# Fitting a nanobody to an ABM domain

How do you grip a surface where greasy side chains sit right beside charged ones? Our target, an ABM domain-containing protein, mixes phenylalanines and leucine with glutamate and arginines. A binder has to cover the hydrocarbon without burying polar groups that have no partner.

Here is the target: MFVICNRIPVAKGHEAEFERLFLERDDSQSQHPLKSFPGFIRNDILRPTREEPYVVLTYWDSKEDFEAWTNSESFREAHRGRGRSEIFAGHPNLEIHEVIKSVVRA

And here is our starting nanobody: DVQLVESGGGLVQPGGSLRLSCAASESFFYIYPMAWYRQGPGEQRELVAVITVLGTTKYADSVKGRFTISRDNAKNMVYLLMSNLRPEDTAVYYCNRKGEPPWGQGTQVTVSS

The two are predicted to dock like this:
């Protein structure tokens, strides 16, 4: 299982705009496009509690499943028009990690 | 809304090397797979190389072992290092998000003695 960590620095004073543009689309849909994509497990969007960036975590069965999604029309449609720079404070950073241990409550 | 500017083309002798650059203006460049295409005189545009979001590379058979695609996400740049160039590599080279227009102006590579 792999997690993709997308660190998105949002400019001060633009937090509400970021959340409206990125979260409201997902909340208004009855079916999230990722739910049916092969190998998708979970998507979490993390709001900073201090000065750290927003974080989007996306969990996949494999790196290949994630890369197949990034090559898809579904991916391009989901990201069309989200490149506006005025709400971002810096360069976003993308990281990938393999999950080597998980503990969940029963 | 994405603008891609290719550069680094020129005239080079057979067996020579050249490095092409592609500058992207979009803030979310780093989340797209990127590709180099080329179009020779009277030819259709053909895929030359792809680099995925995670850095995996793939090449057309005609350039495998001679060309290297790379990316620098911090600078929003994609590169094509071309080695052991042949006259058949003469073309306008285009950088693009894999599979999608619009196309940039391209950069001309001419391999001749």
């Amino acid at each position: 299982m792999f997690v993709i960590c997308n660190r998105i620095p949002v400019a001060k004073g633009h937090e509400a705009e970021f959340e409206r543009l990125f979260l409201e689309r997902d909340d208004s849909q009855s079916q999230h496009p990722l739910k049916s994509f092969p190998g998708f497990i979970r998507n979490d969007i993390l709001r900073p509690t201090r000065e750290e960036p927003y974080v989007v975590l996306t969990y996949w069965d494999s790196k290949e499943d994630f890369e197949a999604w990034t090559n898809s029309e579904s991916f391009r449609e989901a990201h069309r028009g989200r490149g506006r720079s005025e709400i971002f404070a810096g360069h976003p950073n993308l990281e990938i990690h393999e999950v080597i241990k998980s503990v969940v409550r029963a | 809304d994405v603008q891609l500017v290719e550069s680094g083309g020129g005239l080079v002798q057979p067996g020579g090397s050249l490095r092409l650059s592609c500058a992207a203006s979009e803030s979310f460049f780093y989340i797209y797979p990127m590709a180099w295409y080329r179009q020779g005189p009277g030819e259709q545009r053909e895929l030359v190389a792809v680099i995925t979001v995670l850095g995996t590379t793939k090449y057309a058979d005609s350039v495998k072992g001679r060309f290297t695609i790379s990316r620098d996400n911090a600078k929003n740049m994609v590169y094509l290092l071309m080695s052991n160039l042949r006259p058949e590599d003469t073309a306008v080279y285009y950088c693009n998000r894999k599979g999608e227009p619009p196309w940039g102006q391209g950069t001309q590579v001419t391999v001749s003695s």

Numbering is sequential along each chain, with no antibody scheme. Every structure we discuss, and every gain, loss or tie, is computed rather than measured.

At the outset, the binder's CDR1 loop sets Phe28 against target Phe22, Arg82 and Phe88, while its Tyr30 hydrogen-bonds to target Asn6. CDR2 lies along the target helix carrying Phe66, Glu67 and Thr70, and Glu100 in CDR3 forms a salt bridge with target Arg76. Each mutant is built on the best design so far, the current lead.

## 1. Phe28Tyr + Leu54Glu + Gly55Gln

Following these changes, predicted affinity decreases relative to the starting design, which remains our lead.

The mutant cannot be placed reliably on the target, so we reason from the old contacts. Binder Leu54 touches target Lys63, Phe66, Glu67 and Ile96, and a glutamate there would put negative charge beside both hydrocarbon and another carboxylate. That is a plausible cost, though the new hydroxyl at binder position 28 or the loss of flexible Gly55 could also matter.

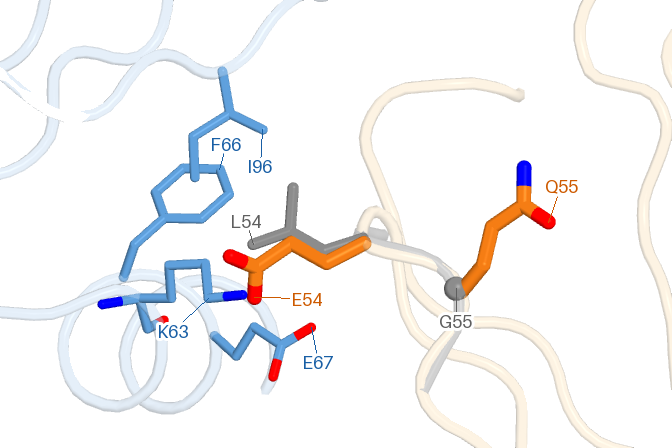
Leu54Glu and Gly55Gln are overlaid on the earlier pose, with old side chains gray, new ones orange, and target Lys63, Phe66, Glu67 and Ile96 blue. Here and below, any dashes link polar atoms that lie close in one sampled model; the text counts only contacts that most of the models share.

## 2. Pro33His + Val53Asn

Put simply, this pair is predicted to make the binder stick more tightly, and we carry both changes forward.

Binder Pro33 and Val53 merely rest against target Thr70, whereas His33 and Asn53 both hydrogen-bond to it. His33 also bonds to the backbone of target Glu67, a residue that gains a hydrogen bond from binder Thr56 and loses one from Leu54. Satisfying the helix's polar groups probably helps, but we cannot divide the credit.

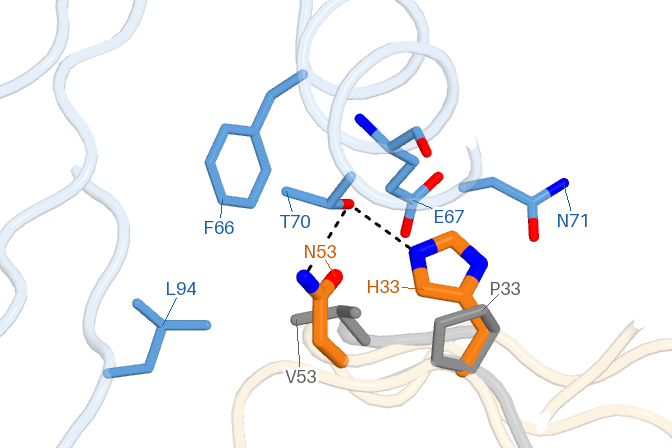
Val53Asn and Pro33His appear with target Phe66, Glu67, Thr70, Asn71 and Leu94.

## 3. Phe28Leu + Ile31Leu + His33Pro

With these changes introduced, computed affinity falls, so the current lead stays.

Restoring proline at binder position 33 removes the histidine's hydrogen bonds. Meanwhile, Leu28 leaves the target's aromatic Phe22 and Phe88 for His79, Arg82 and Gly83. Either loss could explain the drop. Binder Leu31 keeps target Phe75 and trades His79 for Leu94, with an effect we cannot separate here.

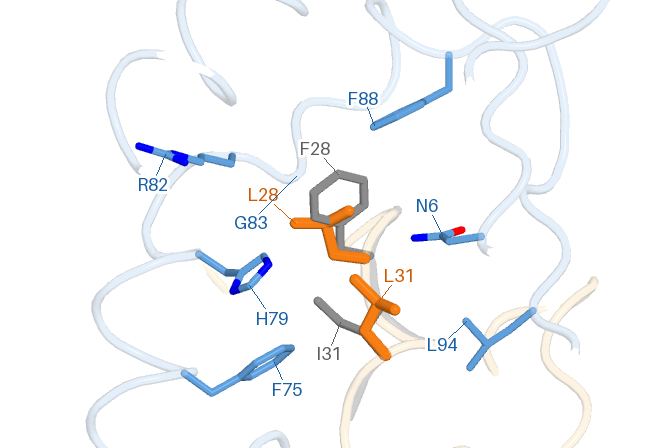
Ile31Leu and Phe28Leu are shown among target Phe75, His79, Arg82, Phe88 and Leu94.

## 4. Tyr30Arg + Leu54Tyr

Against the current lead, predicted affinity decreases sharply after these changes, and we keep neither.

No dependable binding arrangement emerges. In the lead, binder Tyr30 bonds to target Asn6 and lays its ring against Pro92 and Leu94, so arginine would bring a charge into largely nonpolar surroundings. Binder Leu54 fits among target Ile4, Phe66, Glu67 and Ile96, where tyrosine may be too bulky.

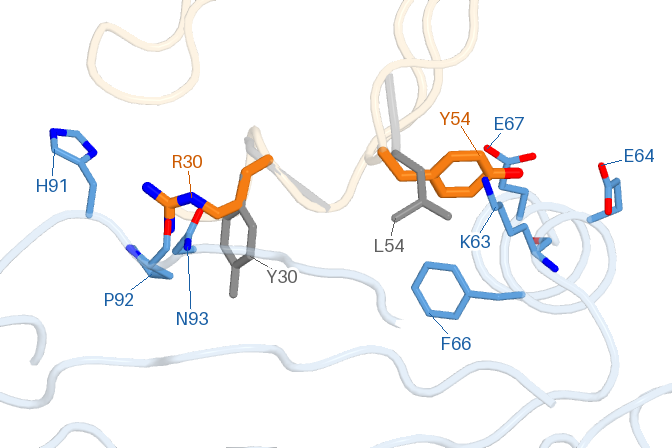
Leu54Tyr and Tyr30Arg are overlaid on the earlier pose near target Lys63, Phe66, Glu67 and Pro92.

## 5. Glu26Ser + His33Asn + Thr56Tyr

This trio is expected to make the binder stick far less tightly, and the lead stands.

The mutant's position is uncertain, but we can see what is at risk. Binder His33 hydrogen-bonds to target Thr70 and the Glu67 backbone, and binder Thr56 also bonds to Glu67. A shorter asparagine and a much larger tyrosine might disrupt that network. Binder Glu26 has no lasting contact to lose at this stage.

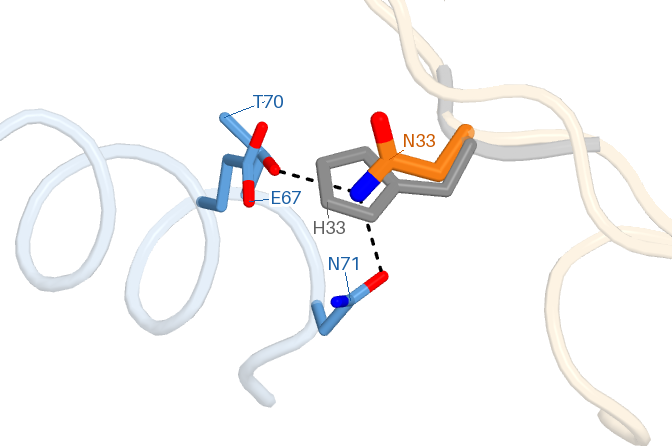
His33Asn is drawn beside target Glu67, Thr70 and Asn71.

## 6. Ser27Gln + Tyr32Phe + Gly99Asn

With these three in place, modelled affinity rises, and this mutant becomes the current lead.

Binder Ser27 and Tyr32 only graze the target. Now Gln27 reaches target Phe88, and Phe32, lacking the hydroxyl, settles against Phe75, Arg76 and His79. Binder Asn99 makes no steady contact. The fuller CDR1 packing may outweigh an electrostatic cost: target Arg76 loses its salt bridge to binder Glu100 and has the binder's positive Lys98 nearby.

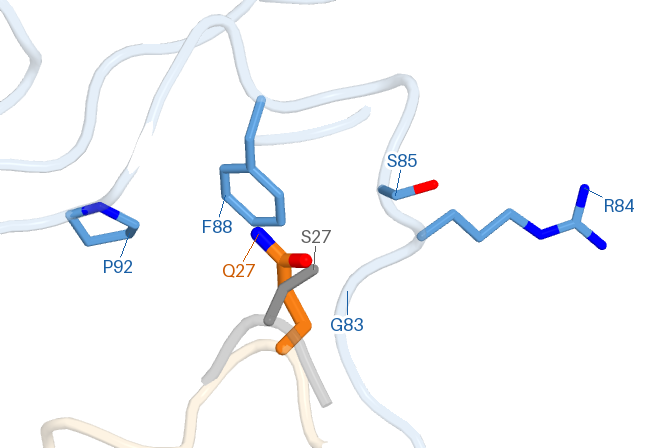
Ser27Gln appears with target Gly83, Arg84, Ser85, Phe88 and Pro92.

## 7. Pro101Gly

Following Pro101Gly, predicted affinity is maintained at about the level of the current lead, which we retain.

Neither residue at this CDR3 position makes a lasting contact. Nearby, binder Glu100 regains its salt bridge with target Arg76, but binder Phe28 and Phe32 lose touch with target Phe22 and Arg76, respectively. Those shifts may roughly cancel.

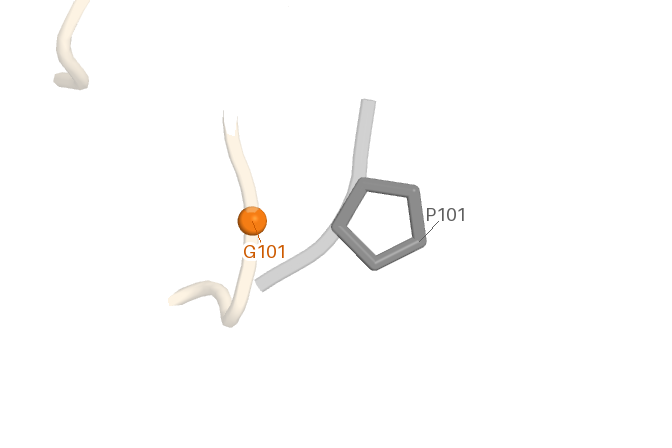
Pro101Gly is shown with no target residue close enough to draw.

## 8. Ile31Leu + Arg97Tyr + Glu100Asp

Put simply, the binder is predicted to stick about as before, so these changes are not adopted.

Binder Leu31 again exchanges target His79 for Leu94 while holding Phe75. In CDR3, Tyr97 just brushes target Arg76, and Asp100 forms a salt bridge with target Arg80, whereas the old glutamate sits near the target's like-charged Glu73. Notice that an attractive new contact need not bring a net gain.

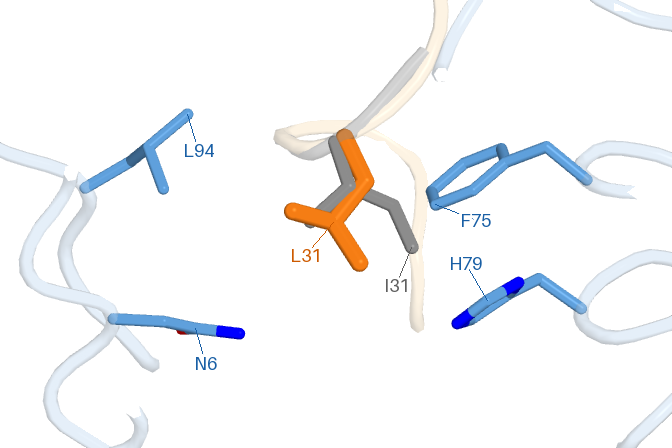
Ile31Leu is drawn among target Asn6, Phe75, His79 and Leu94.

## 9. Gln27Ile + Tyr30Leu + Asn53Phe

With these changes introduced, computed affinity falls steeply, and the lead is unchanged.

We have no trustworthy pose, but each change strips a polar group from the binder. Leu30 cannot make tyrosine's hydrogen bond to target Asn6, Phe53 cannot make asparagine's to target Thr70, and Ile27 replaces a residue resting on target Phe88. Extra hydrocarbon seems a poor substitute for those specific partners.

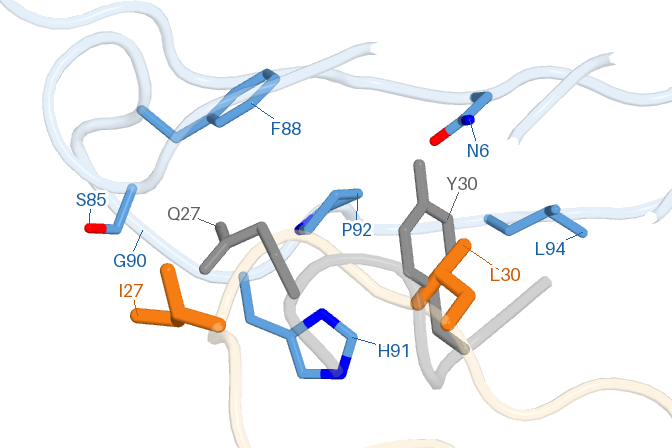
Tyr30Leu and Gln27Ile appear with target Asn6, Ser85, Phe88, Pro92 and Leu94.

## 10. Tyr30Leu + Ile31Leu + Leu54Thr

Taking the current lead as reference, predicted affinity decreases greatly, and we set this mutant aside.

This time we can inspect the contacts. Binder Leu30 still touches target Pro92, Asn93 and Leu94 but loses Asn6 entirely, and binder Leu31 holds only target Phe75. In CDR2, Thr54 gains a hydrogen bond to target Glu67 yet no longer reaches Ile4. The missing Asn6 bond and thinner hydrophobic packing are likely causes, though neither is isolated.

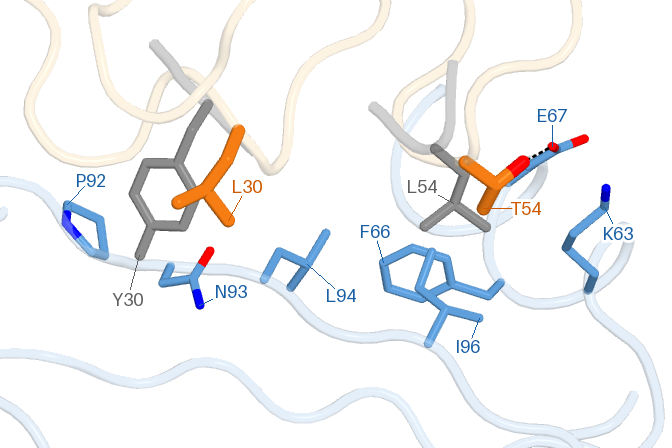
Leu54Thr and Tyr30Leu are shown with target Phe66, Glu67, Pro92, Leu94 and Ile96.

## 11. Ile31Leu + Met34Trp + Arg97Tyr

Together, these are predicted to make the binder stick more tightly, and all three enter the lead.

Binder Leu31 spans target Phe75 and Leu94, and binder Phe28 picks up target His79, which the isoleucine had covered. The like-charge contact between binder Lys98 and target Arg76 also drops away. Yet binder positions 34 and 97 have no steady target contact before or after. Mutant 8 shares two of these changes and only ties, so the difference lies in gaining Trp34, keeping Glu100, or both. The contacts do not tell us which.

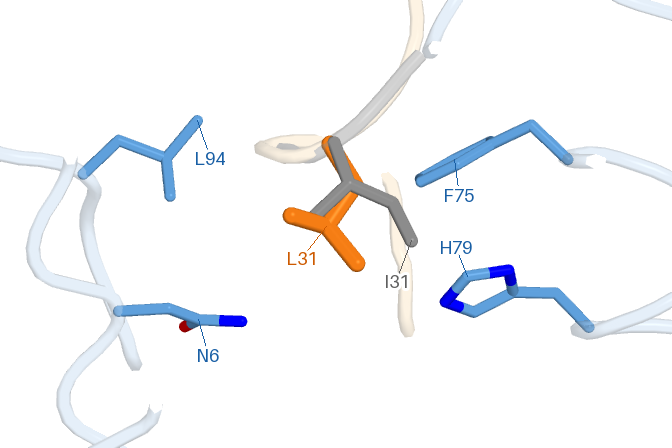
Ile31Leu is viewed against target Asn6, Phe75, His79 and Leu94.

## 12. Lys98Pro

With Lys98Pro introduced, modelled affinity rises, and we carry it forward.

Here a single change earns the credit. Binder Lys98 lies against target Arg76, positive beside positive, while proline only skims target Asn71 and Arg76. Removing that charge probably suits this arginine-rich patch, and proline may also stiffen CDR3. Further off, binder Glu26 gains contact with target Arg80 and a hydrogen bond to the Gly81 backbone, and binder Gln27 moves from target Phe88 to Ser85.

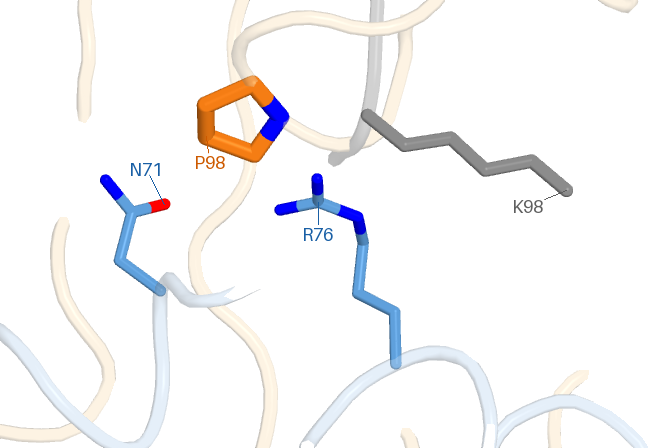
Lys98Pro is drawn beside target Asn71 and Arg76.

## 13. Thr52Ser + Glu100Asp + Pro101Gly

After these changes, predicted affinity is roughly maintained, and the current lead stays.

Binder Ser52 preserves threonine's hydroxyl and its hydrogen bond to target Glu67. Binder Asp100 gives up glutamate's salt bridges with target Arg76 and Arg80 for a backbone hydrogen bond to Arg80, which the binder's Gly101 lightly touches. Those salt bridges appear dispensable here, perhaps because water competes well for such charges.

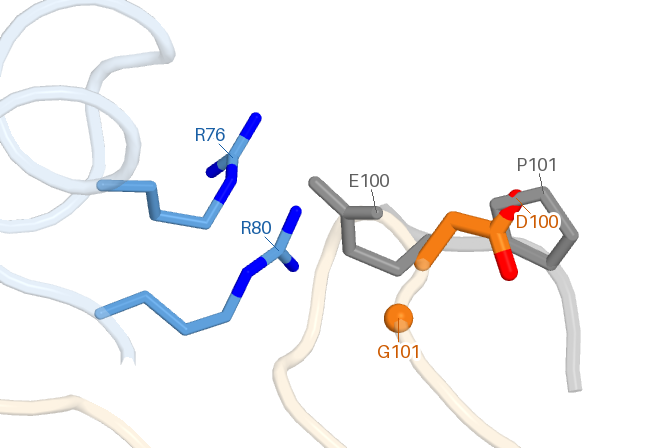
Glu100Asp and Pro101Gly appear with target Arg76 and Arg80.

## 14. Tyr30His + Leu31Asp + Tyr97Ile

In short, this set is expected to make the binder stick much less tightly, and none of it is kept.

The complex has no convincing geometry, so we look at the lead. Aspartate at binder position 31 would press a charge against target Phe75 and Leu94, where shedding its water should be costly. Binder His30 may fall short of target Asn6, and Ile97 removes a ring that now rests on target Arg76 and Arg80.

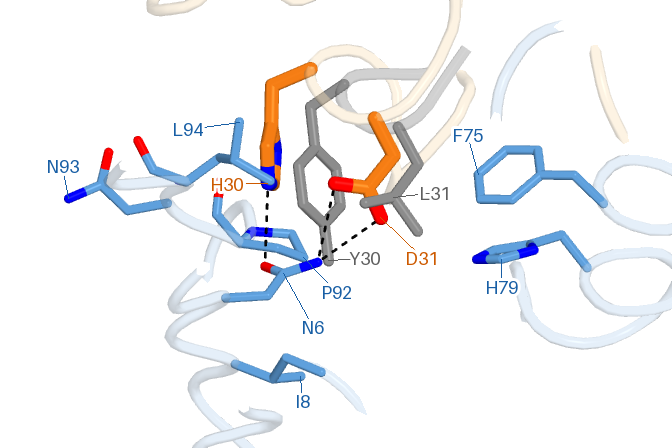
Tyr30His and Leu31Asp are shown among target Asn6, Phe75, His79, Pro92 and Leu94.

## 15. Glu100Asp + Pro101Gly

With this pair introduced, computed affinity holds about steady, and so we keep the lead.

As in mutant 13, binder position 100 swaps its salt bridges for a backbone hydrogen bond to target Arg80, and binder Trp103 loses that arginine. Binder Tyr97 also slips off target Arg76. Because the two mutants differ only by Thr52Ser and fare alike, serine looks an acceptable stand-in there.

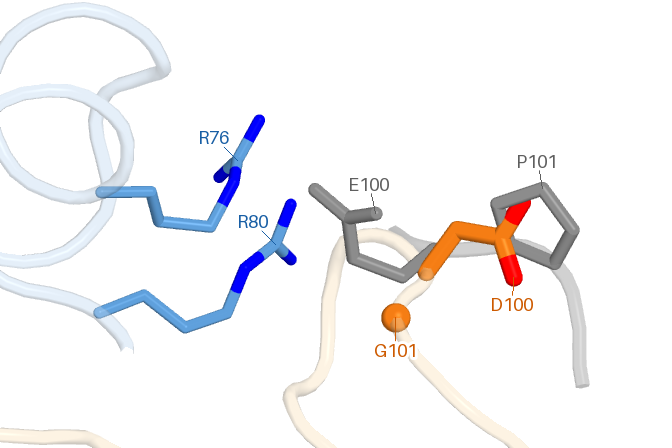
Glu100Asp and Pro101Gly are drawn near target Arg76 and Arg80.

## 16. Tyr30Leu + Thr52Asn + Leu54Arg

Relative to the current lead, predicted affinity decreases sharply, and these changes are dropped.

No reliable pose is available. Binder Leu30 forfeits the bond to target Asn6, and binder Asn52 may disturb the one to target Glu67. Arginine at binder position 54 could in principle pair with that glutamate, but it would also bring charge up against target Ile4, Phe66 and Ile96.

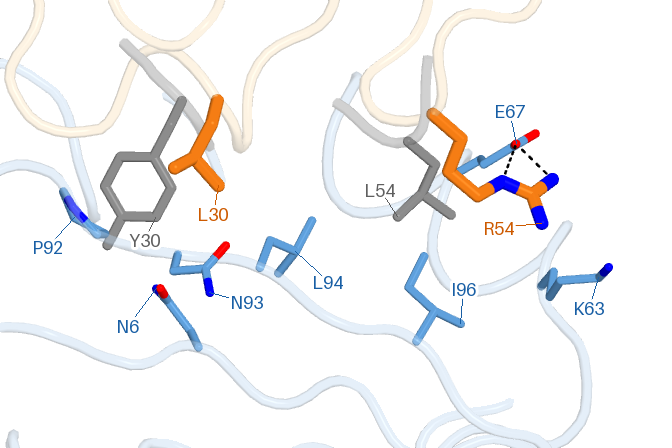
Leu54Arg and Tyr30Leu appear with target Asn6, Lys63, Glu67, Leu94 and Ile96.

## What this target wants

Our best design is mutant 12, which is predicted to bind far better than the start. It carries Ser27Gln + Ile31Leu + Tyr32Phe + Pro33His + Met34Trp + Val53Asn + Arg97Tyr + Lys98Pro + Gly99Asn.

Here is its sequence: DVQLVESGGGLVQPGGSLRLSCAASEQFFYLFHWAWYRQGPGEQRELVAVITNLGTTKYADSVKGRFTISRDNAKNMVYLLMSNLRPEDTAVYYCNYPNEPPWGQGTQVTVSS

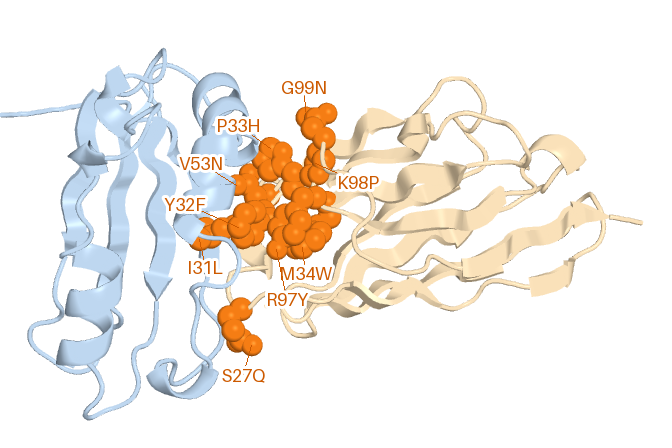
The whole final complex shows the target in pale blue, the binder in pale orange, and side chains that differ from the start as orange spheres.

The predictions favor a hydrophobic core built mainly from CDR1. Binder Phe28 meets target Phe22 and Phe88, binder Leu31 and Phe32 cover target Phe75, and binder Tyr30 combines ring packing with a hydrogen bond to target Asn6. From CDR2, Leu54 supplies a medium-sized aliphatic group for target Ile4, Phe66 and Ile96.

Beside that core, they favor hydrogen-bonding partners: binder His33 and Asn53 for target Thr70, and small hydroxyl side chains at binder positions 52 and 56 for target Glu67. Facing target Arg76 and Arg80, the binder offers Tyr97, Trp103 and an acid at position 100, and does better with proline than lysine at 98.

As for what to avoid, every mutant replacing binder Tyr30 or Leu54 is predicted to bind less well, although always alongside other changes. The predictions therefore favor keeping both, preserving the hydrogen bonds to the target helix, and placing no charge in the hydrophobic core and no positive side chain against the target's arginines.